# Substitutions in a minibinder against a putative pterin-4-alpha-carbinolamine dehydratase

The target was a putative pterin-4-alpha-carbinolamine dehydratase from Actinomycetes. Its binding site consisted mainly of an exposed β-strand edge and the helix beside it.

Target sequence: MSRLLDDEEIARQLRDLPGWERVEGHLVATYESPSFLEAVRLVEWVADEAEQMDHHPFVDIRMARTRWELWTHWRDGITQLDVELAHRIRQRAEATGARVTTAGDADDDGRRRGTPAPGPSTGPR

Starting minibinder, 63 residues: PGMEVRFESPLAELYEVEREIVLRDADGITVIDIAGLSTRERYRILFSLLREIAREYYRLARQ

Predicted structure:
Amino acid sequence: MSRLLDDEEIARQLRDLPGWERVEGHLVATYESPSFLEAVRLVEWVADEAEQMDHHPFVDIRMARTRWELWTHWRDGITQLDVELAHRIRQRAEATGARVTTAGDADDDGRRRGTPAPGPSTGPR
Amino acid sequence: PGMEVRFESPLAELYEVEREIVLRDADGITVIDIAGLSTRERYRILFSLLREIAREYYRLARQ
Repeated sequence: MSRLLDDEEIARQLRDLPGWERVEGHLVATYESPSFLEAVRLVEWVADEAEQMDHHPFVDIRMARTRWELWTHWRDGITQLDVELAHRIRQRAEATGARVTTAGDADDDGRRRGTPAPGPSTGPR
Repeated sequence: PGMEVRFESPLAELYEVEREIVLRDADGITVIDIAGLSTRERYRILFSLLREIAREYYRLARQ
């Protein structure tokens, strides 16, 4: 399917994704929506987009904050599908009034970071 | 299959394990069997629950 991106390609792609960063082989960002209901609507919209792409994210919802983790499970890394999904999330989030928070905010909730949950195990992502 | 969702708040936790959606809130633990459901049916249940949690949140915030 998609090939694994190297570090230089990832860095170039991240220049067009303010607030997104590489964390342990995943693309990660957190958005603060105007309300909890808007955060839920964002997640619902992204679920539909991910189905169309046959490529799915992990999302952790904390009230109006949504933390997104994107990687290609069977490659154990980042592919162009992850970058494309990040762009779709960013575009929709911004269009609906969500604002990206810094990557540090993903770790600011006081939770101890464990191993991220694996992505969905169905077919190629 | 599909998007993996985790939700956590002071009011409720919701997550999927295997073929179940688990909701834990002040009333206890509710387990919904989603084995055999399509992705669309699973999302209907998931997002219906999230919207109900959001409604409860706004109801309590008005106190």

In the starting design, the binder's first strand formed backbone hydrogen bonds with target P57, V59 and I61, while the binder's helix lay along the target helix from F36 to E51. Each new design added one or two substitutions to the working design, meaning the best one up to that point. None of these binders was made or tested, and all structures and binding effects were computed.

## Design 1: E8→R

Binder E8, on the pairing strand, made a backbone hydrogen bond with target I61 and a salt bridge with target R62. With arginine there, computed binding went up, and this became the working design.

R8 kept the backbone bond and lay against R62 despite their like charges. Binder F7 also gained contact with target M63, and binder L50 with target I61. Target D60 lies nearby, so removing a negative charge may have been worth more than the salt bridge.

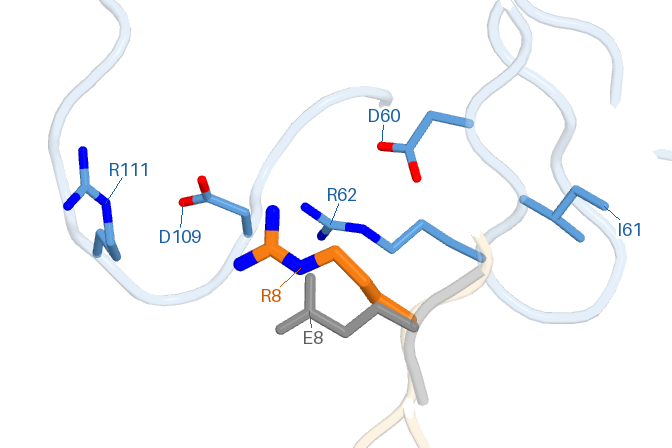
E8→R near target D60, I61 and R62, with the old side chain in gray, the new one in orange and target residues in blue. Dashes in these pictures mark polar contacts in a single prediction; the discussion ignores those that don't recur across predictions.

## Design 2: F47→E

F47, on the binder helix, rested on target V43, E44 and A47. Replacing it with glutamate caused a large predicted loss, and F47 stayed.

The binder could no longer be placed reliably on the target. The substitution probably removed the cover from a nonpolar patch while bringing a negative charge up to target E44.

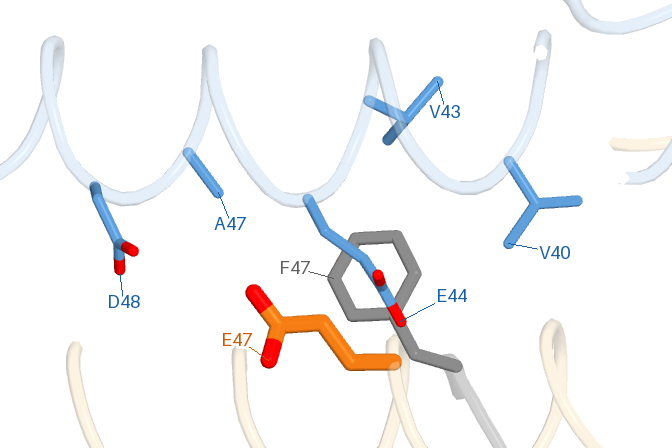
F47→E among target V40, V43, E44, A47 and D48.

## Design 3: Y58→F

Binder Y58, late in the helix, touched target F36 and hydrogen-bonded to its backbone. Predicted affinity was about the same with phenylalanine, and the working design did not change.

F58 lacked the hydroxyl and made no lasting contact with the target, which suggested that the tyrosine's interactions brought little net benefit.

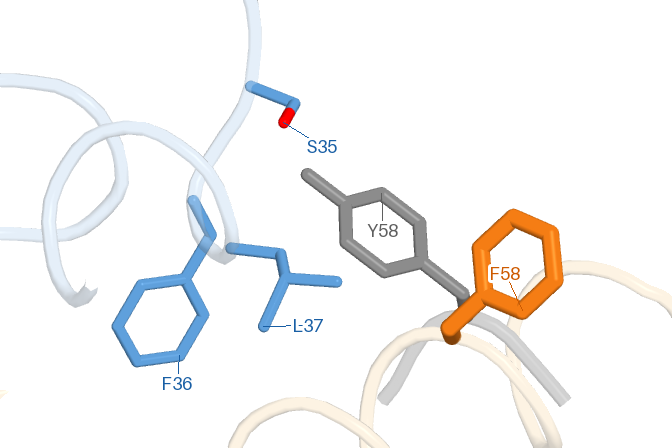
Y58→F beside target S35, F36 and L37.

## Design 4: T39→K

T39, early in the binder helix, sat against target E51. The lysine design was a poorer predicted binder and was set aside.

K39 nevertheless formed a salt bridge with E51, and binder Y58 picked up target L37. These contacts did not explain the loss, although an exposed salt bridge often fails to repay the cost of desolvating and ordering a long side chain.

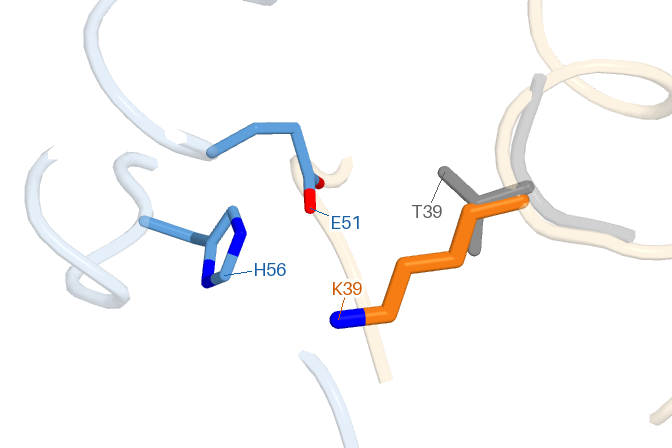
T39→K with target E51 and H56.

## Design 5: S9→N

Binder S9 ended the pairing strand and contacted target M63. Computed binding went down with asparagine, so serine was retained.

N9 only grazed target F36 and M63, and binder F7 lost its contact with M63. The larger amide may have fitted this corner less well than serine.

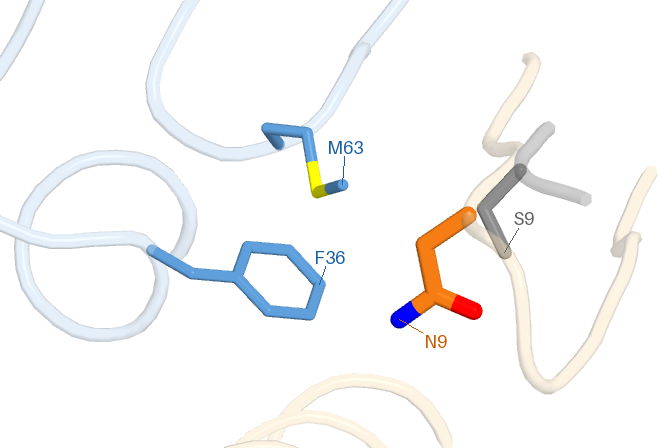
S9→N near target F36 and M63.

## Design 6: G2→Q

G2, in the binder's N-terminal loop, made only glancing contact with target E51 and H56. Predicted affinity was far lower with glutamine, and the substitution was dropped.

No dependable model of the complex emerged. Glycine may have allowed a backbone conformation or a close approach that glutamine could not.

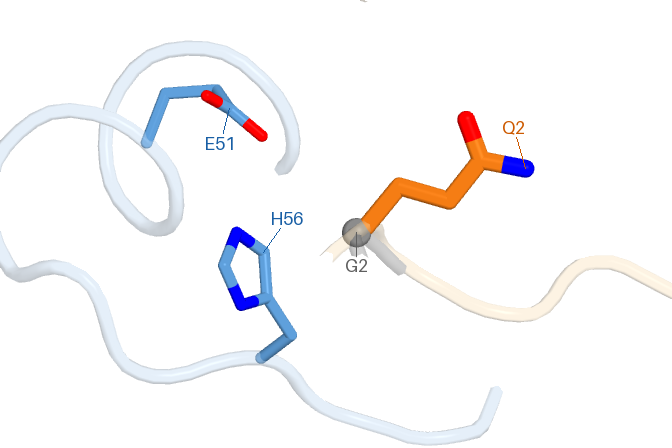
G2→Q beside target E51 and H56.

## Design 7: Y58→S

The working design still had Y58, with its ring on target F36 and its hydrogen bond to that residue's backbone. Serine gave a predicted gain and was carried forward alongside R8.

S58 had no persistent target contact, and binder F7 no longer touched target M63, so the contacts did not account for the gain. Since phenylalanine had changed little, a small polar residue may simply have suited this position better than an aromatic one.

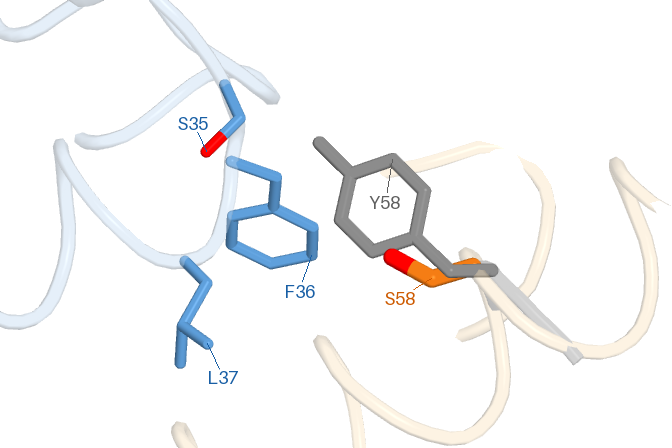
Y58→S with target S35, F36 and L37.

## Design 8: R8→E

By now binder R8 formed a salt bridge with target D60, as well as bonding to the backbone of target I61 and lying near target R62. Restoring glutamate lowered predicted affinity, and R8 remained.

E8 kept the backbone bond and exchanged the bridge to D60 for one to R62. This agreed with the first design and suggested that the acidic D60 had more influence on this position than R62 did.

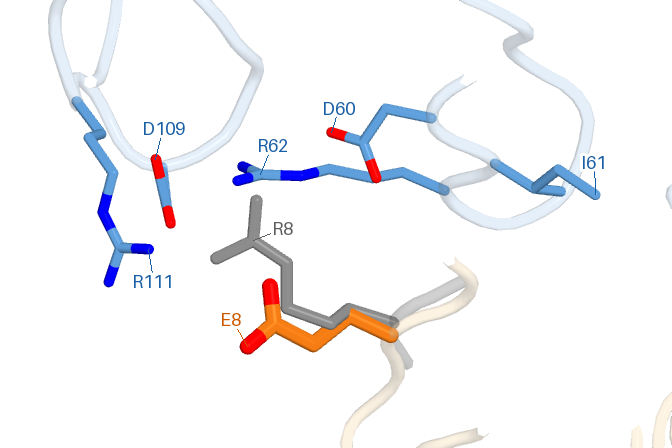
R8→E near target D60, I61 and R62.

## Design 9: R19→D

R19 lay in a binder loop with no regular contact with the target. Reversing its charge left computed binding essentially unchanged, and the substitution was not kept.

D19 also stayed clear of the target, probably too far away for its charge to matter.

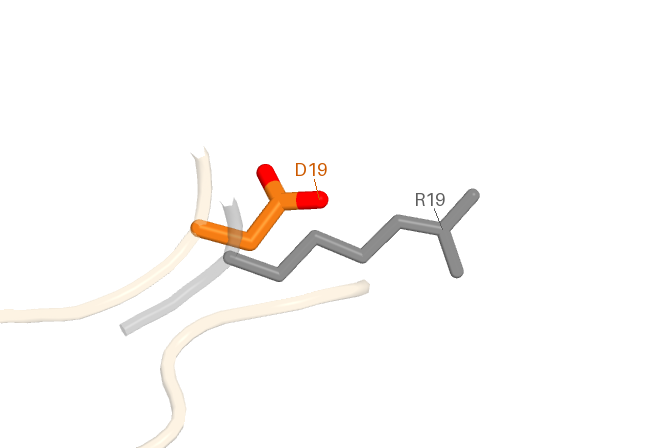
R19→D, with no target residue close enough to be drawn.

## Design 10: E4→S and R8→A

Binder E4 paired with the backbone of target P57 and V59 and leaned on target F58. Binder R8 bonded to target D60 and I61. Together, the substitutions gave neither a predicted gain nor a loss, and the working design kept E4 and R8.

S4 preserved the contacts of E4. A8 kept the backbone bond to I61 and touched target R62, without a salt bridge. The pairing seemed to rely mostly on the backbone, and avoiding an acid at position 8 may have mattered more than having arginine, though opposing effects of the two substitutions could not be excluded.

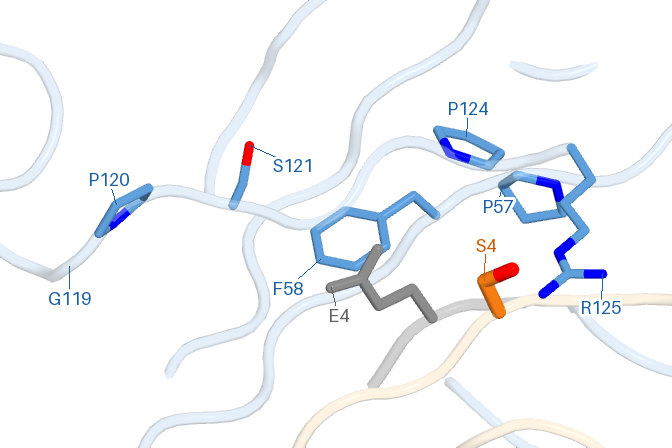
E4→S with target P57, F58 and tail residues including P120 and R125.

## Design 11: F7→I

F7 reached from the binder strand to target F36 and I61. Computed binding went down sharply with isoleucine, which was not adopted.

The modelled binding position was too uncertain to assign contacts. Isoleucine is also hydrophobic, so shape was the likelier problem: its shorter, β-branched side chain may have crowded the backbone without reaching F36.

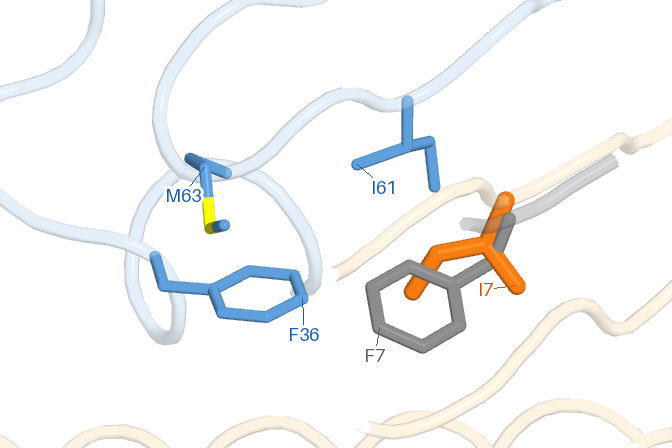
F7→I among target F36, I61 and M63.

## Design 12: I53→V

I53, on the binder helix, also contacted target F36. Shortening it to valine produced a predicted loss, and isoleucine stayed.

V53 still touched F36. With one carbon fewer it probably covered the ring less fully, and valine's lower helix propensity may have added to the cost.

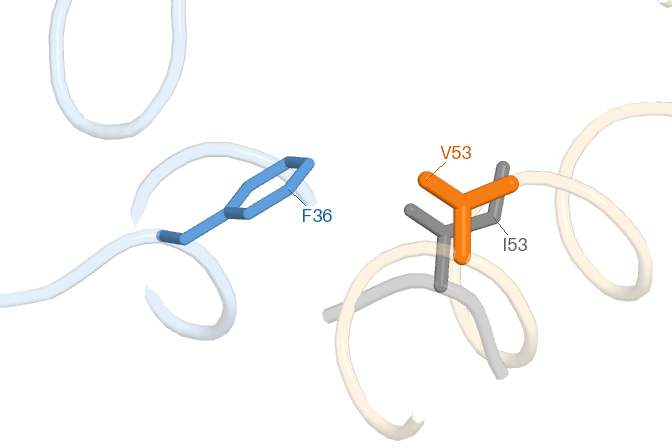
I53→V next to target F36.

## Design 13: P1→Q and R42→K

Neither P1, at the binder's N-terminus, nor R42, in its helix, was in sustained contact with the target. The design with both substitutions was a better predicted binder and became the working design.

Q1 and K42 showed no sustained target contacts in this comparison either. The gain had no evident explanation at the interface and could not be assigned to either substitution alone.

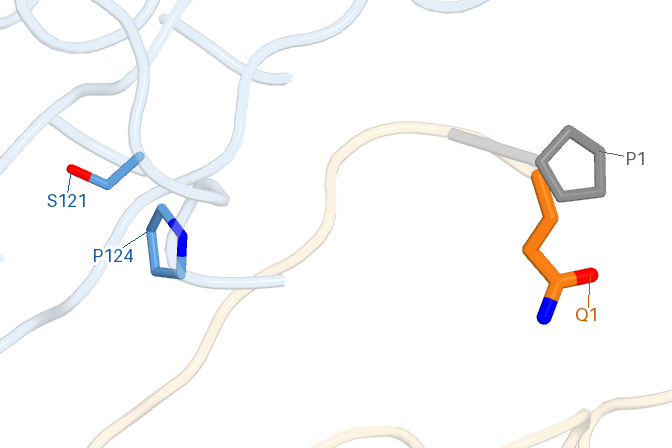
P1→Q near target S121 and P124.

## Design 14: F7→M

Binder F7 still lay against target F36 and I61. With methionine, predicted affinity was much higher, and the substitution joined the working design.

M7 held both contacts, and new ones appeared elsewhere: binder S9 met target F36, binder P10 met target M63, and binder R55 met target L37. Long, unbranched and flexible, methionine may have reached farther than isoleucine while letting the binder settle closer than the rigid phenyl ring allowed.

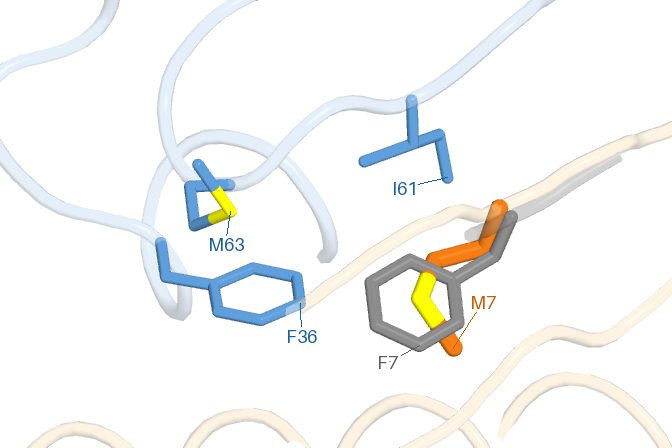
F7→M among target F36, I61 and M63.

## Design 15: M3→F and L50→Y

Binder M3 nestled among target V43, V46, A47 and P57, and binder L50 rested on target V40. Making both aromatic gave a far poorer predicted binder, and neither substitution was kept.

The design had no well-defined bound arrangement. One or both rings probably overfilled a space suited to an aliphatic side chain, but their effects could not be separated.

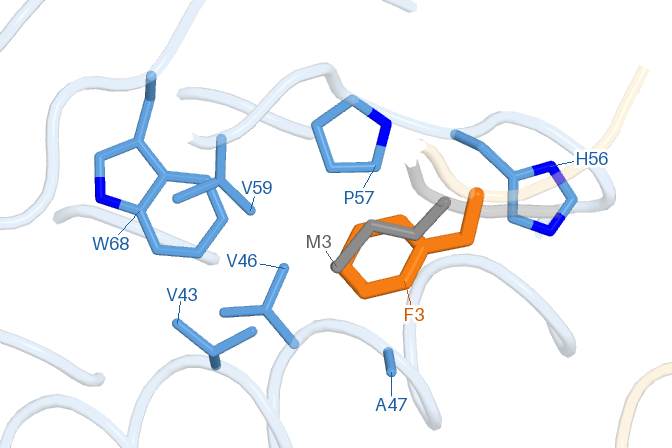
M3→F with target V43, V46, A47, P57, V59 and W68.

## Design 16: E4→D

Binder E4 still made backbone hydrogen bonds with target P57 and V59 and touched target F58. Computed binding held level with aspartate, so the working design stayed as it was.

D4 kept those interactions and added packing and a hydrogen bond with target T122. That residue lies in the target's C-terminal tail, which may have been too mobile for the bond to add much.

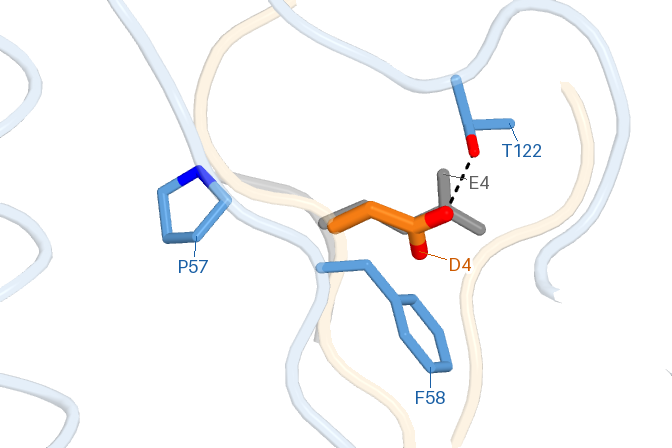
E4→D near target P57, F58 and T122, with the old binder laid onto the new pose.

## Design 17: E4→M

The same binder glutamate, beside target P57, F58 and V59, was changed to methionine. Predicted affinity showed no clear change, and E4 was retained.

M4 maintained the backbone bonds and the F58 contact and also reached target P120. Acidic and hydrophobic side chains fared alike, which again suggested that this position contributed mainly through its backbone.

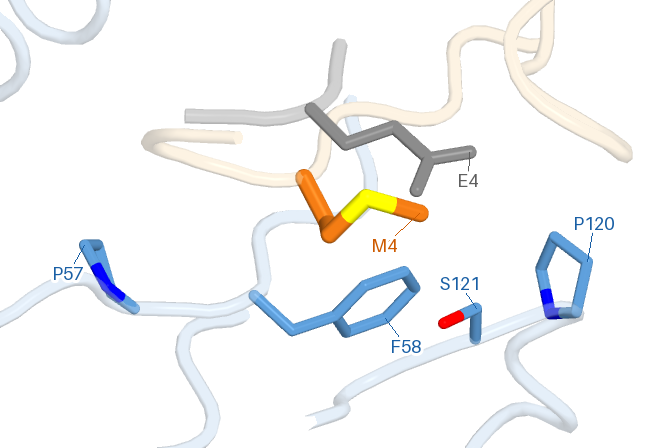
E4→M beside target P57, F58, P120 and S121.

## The final design: P1→Q, F7→M, E8→R, R42→K and Y58→S

Design 14 was the best overall. It was a far better predicted binder than the starting design, and its interface was modelled with confidence. In the final model, binder Q1 and G2 also contacted R125 in the target's tail.

Final sequence: QGMEVRMRSPLAELYEVEREIVLRDADGITVIDIAGLSTREKYRILFSLLREIAREYSRLARQ

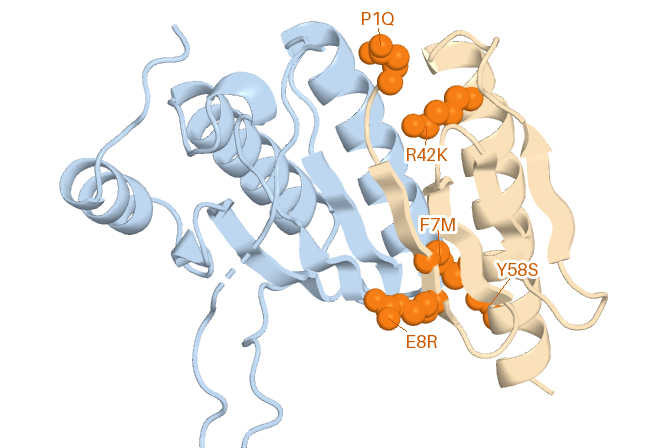
The whole final complex, with the target in pale blue, the binder in pale orange and side chains that differ from the start as orange spheres.

## What this target wants from a binder

The predictions favored a strand paired with target P57, V59 and I61 through the backbone of binder positions 4, 6 and 8. Position 4 accepted varied side chains, while position 8, near target D60, did better with arginine than with glutamate.

They also favored closely fitted hydrophobic side chains along the target helix. Binder M3 and F47 covered the patch around target V43 and A47, binder L50 covered target V40, and binder M7 and I53 met target F36. Position 7 was especially sensitive to shape, with methionine well ahead of phenylalanine and isoleucine well behind. Small residues were preferred at the margins, namely binder G2, S9, T39 and S58.

The predictions disfavored an acid at binder position 47, valine at 53, aromatic rings at 3 and 50 together, and the longer polar side chains tried at 2, 9 and 39. An extra salt bridge or hydrogen bond at the edge of the site was no guarantee of higher predicted affinity.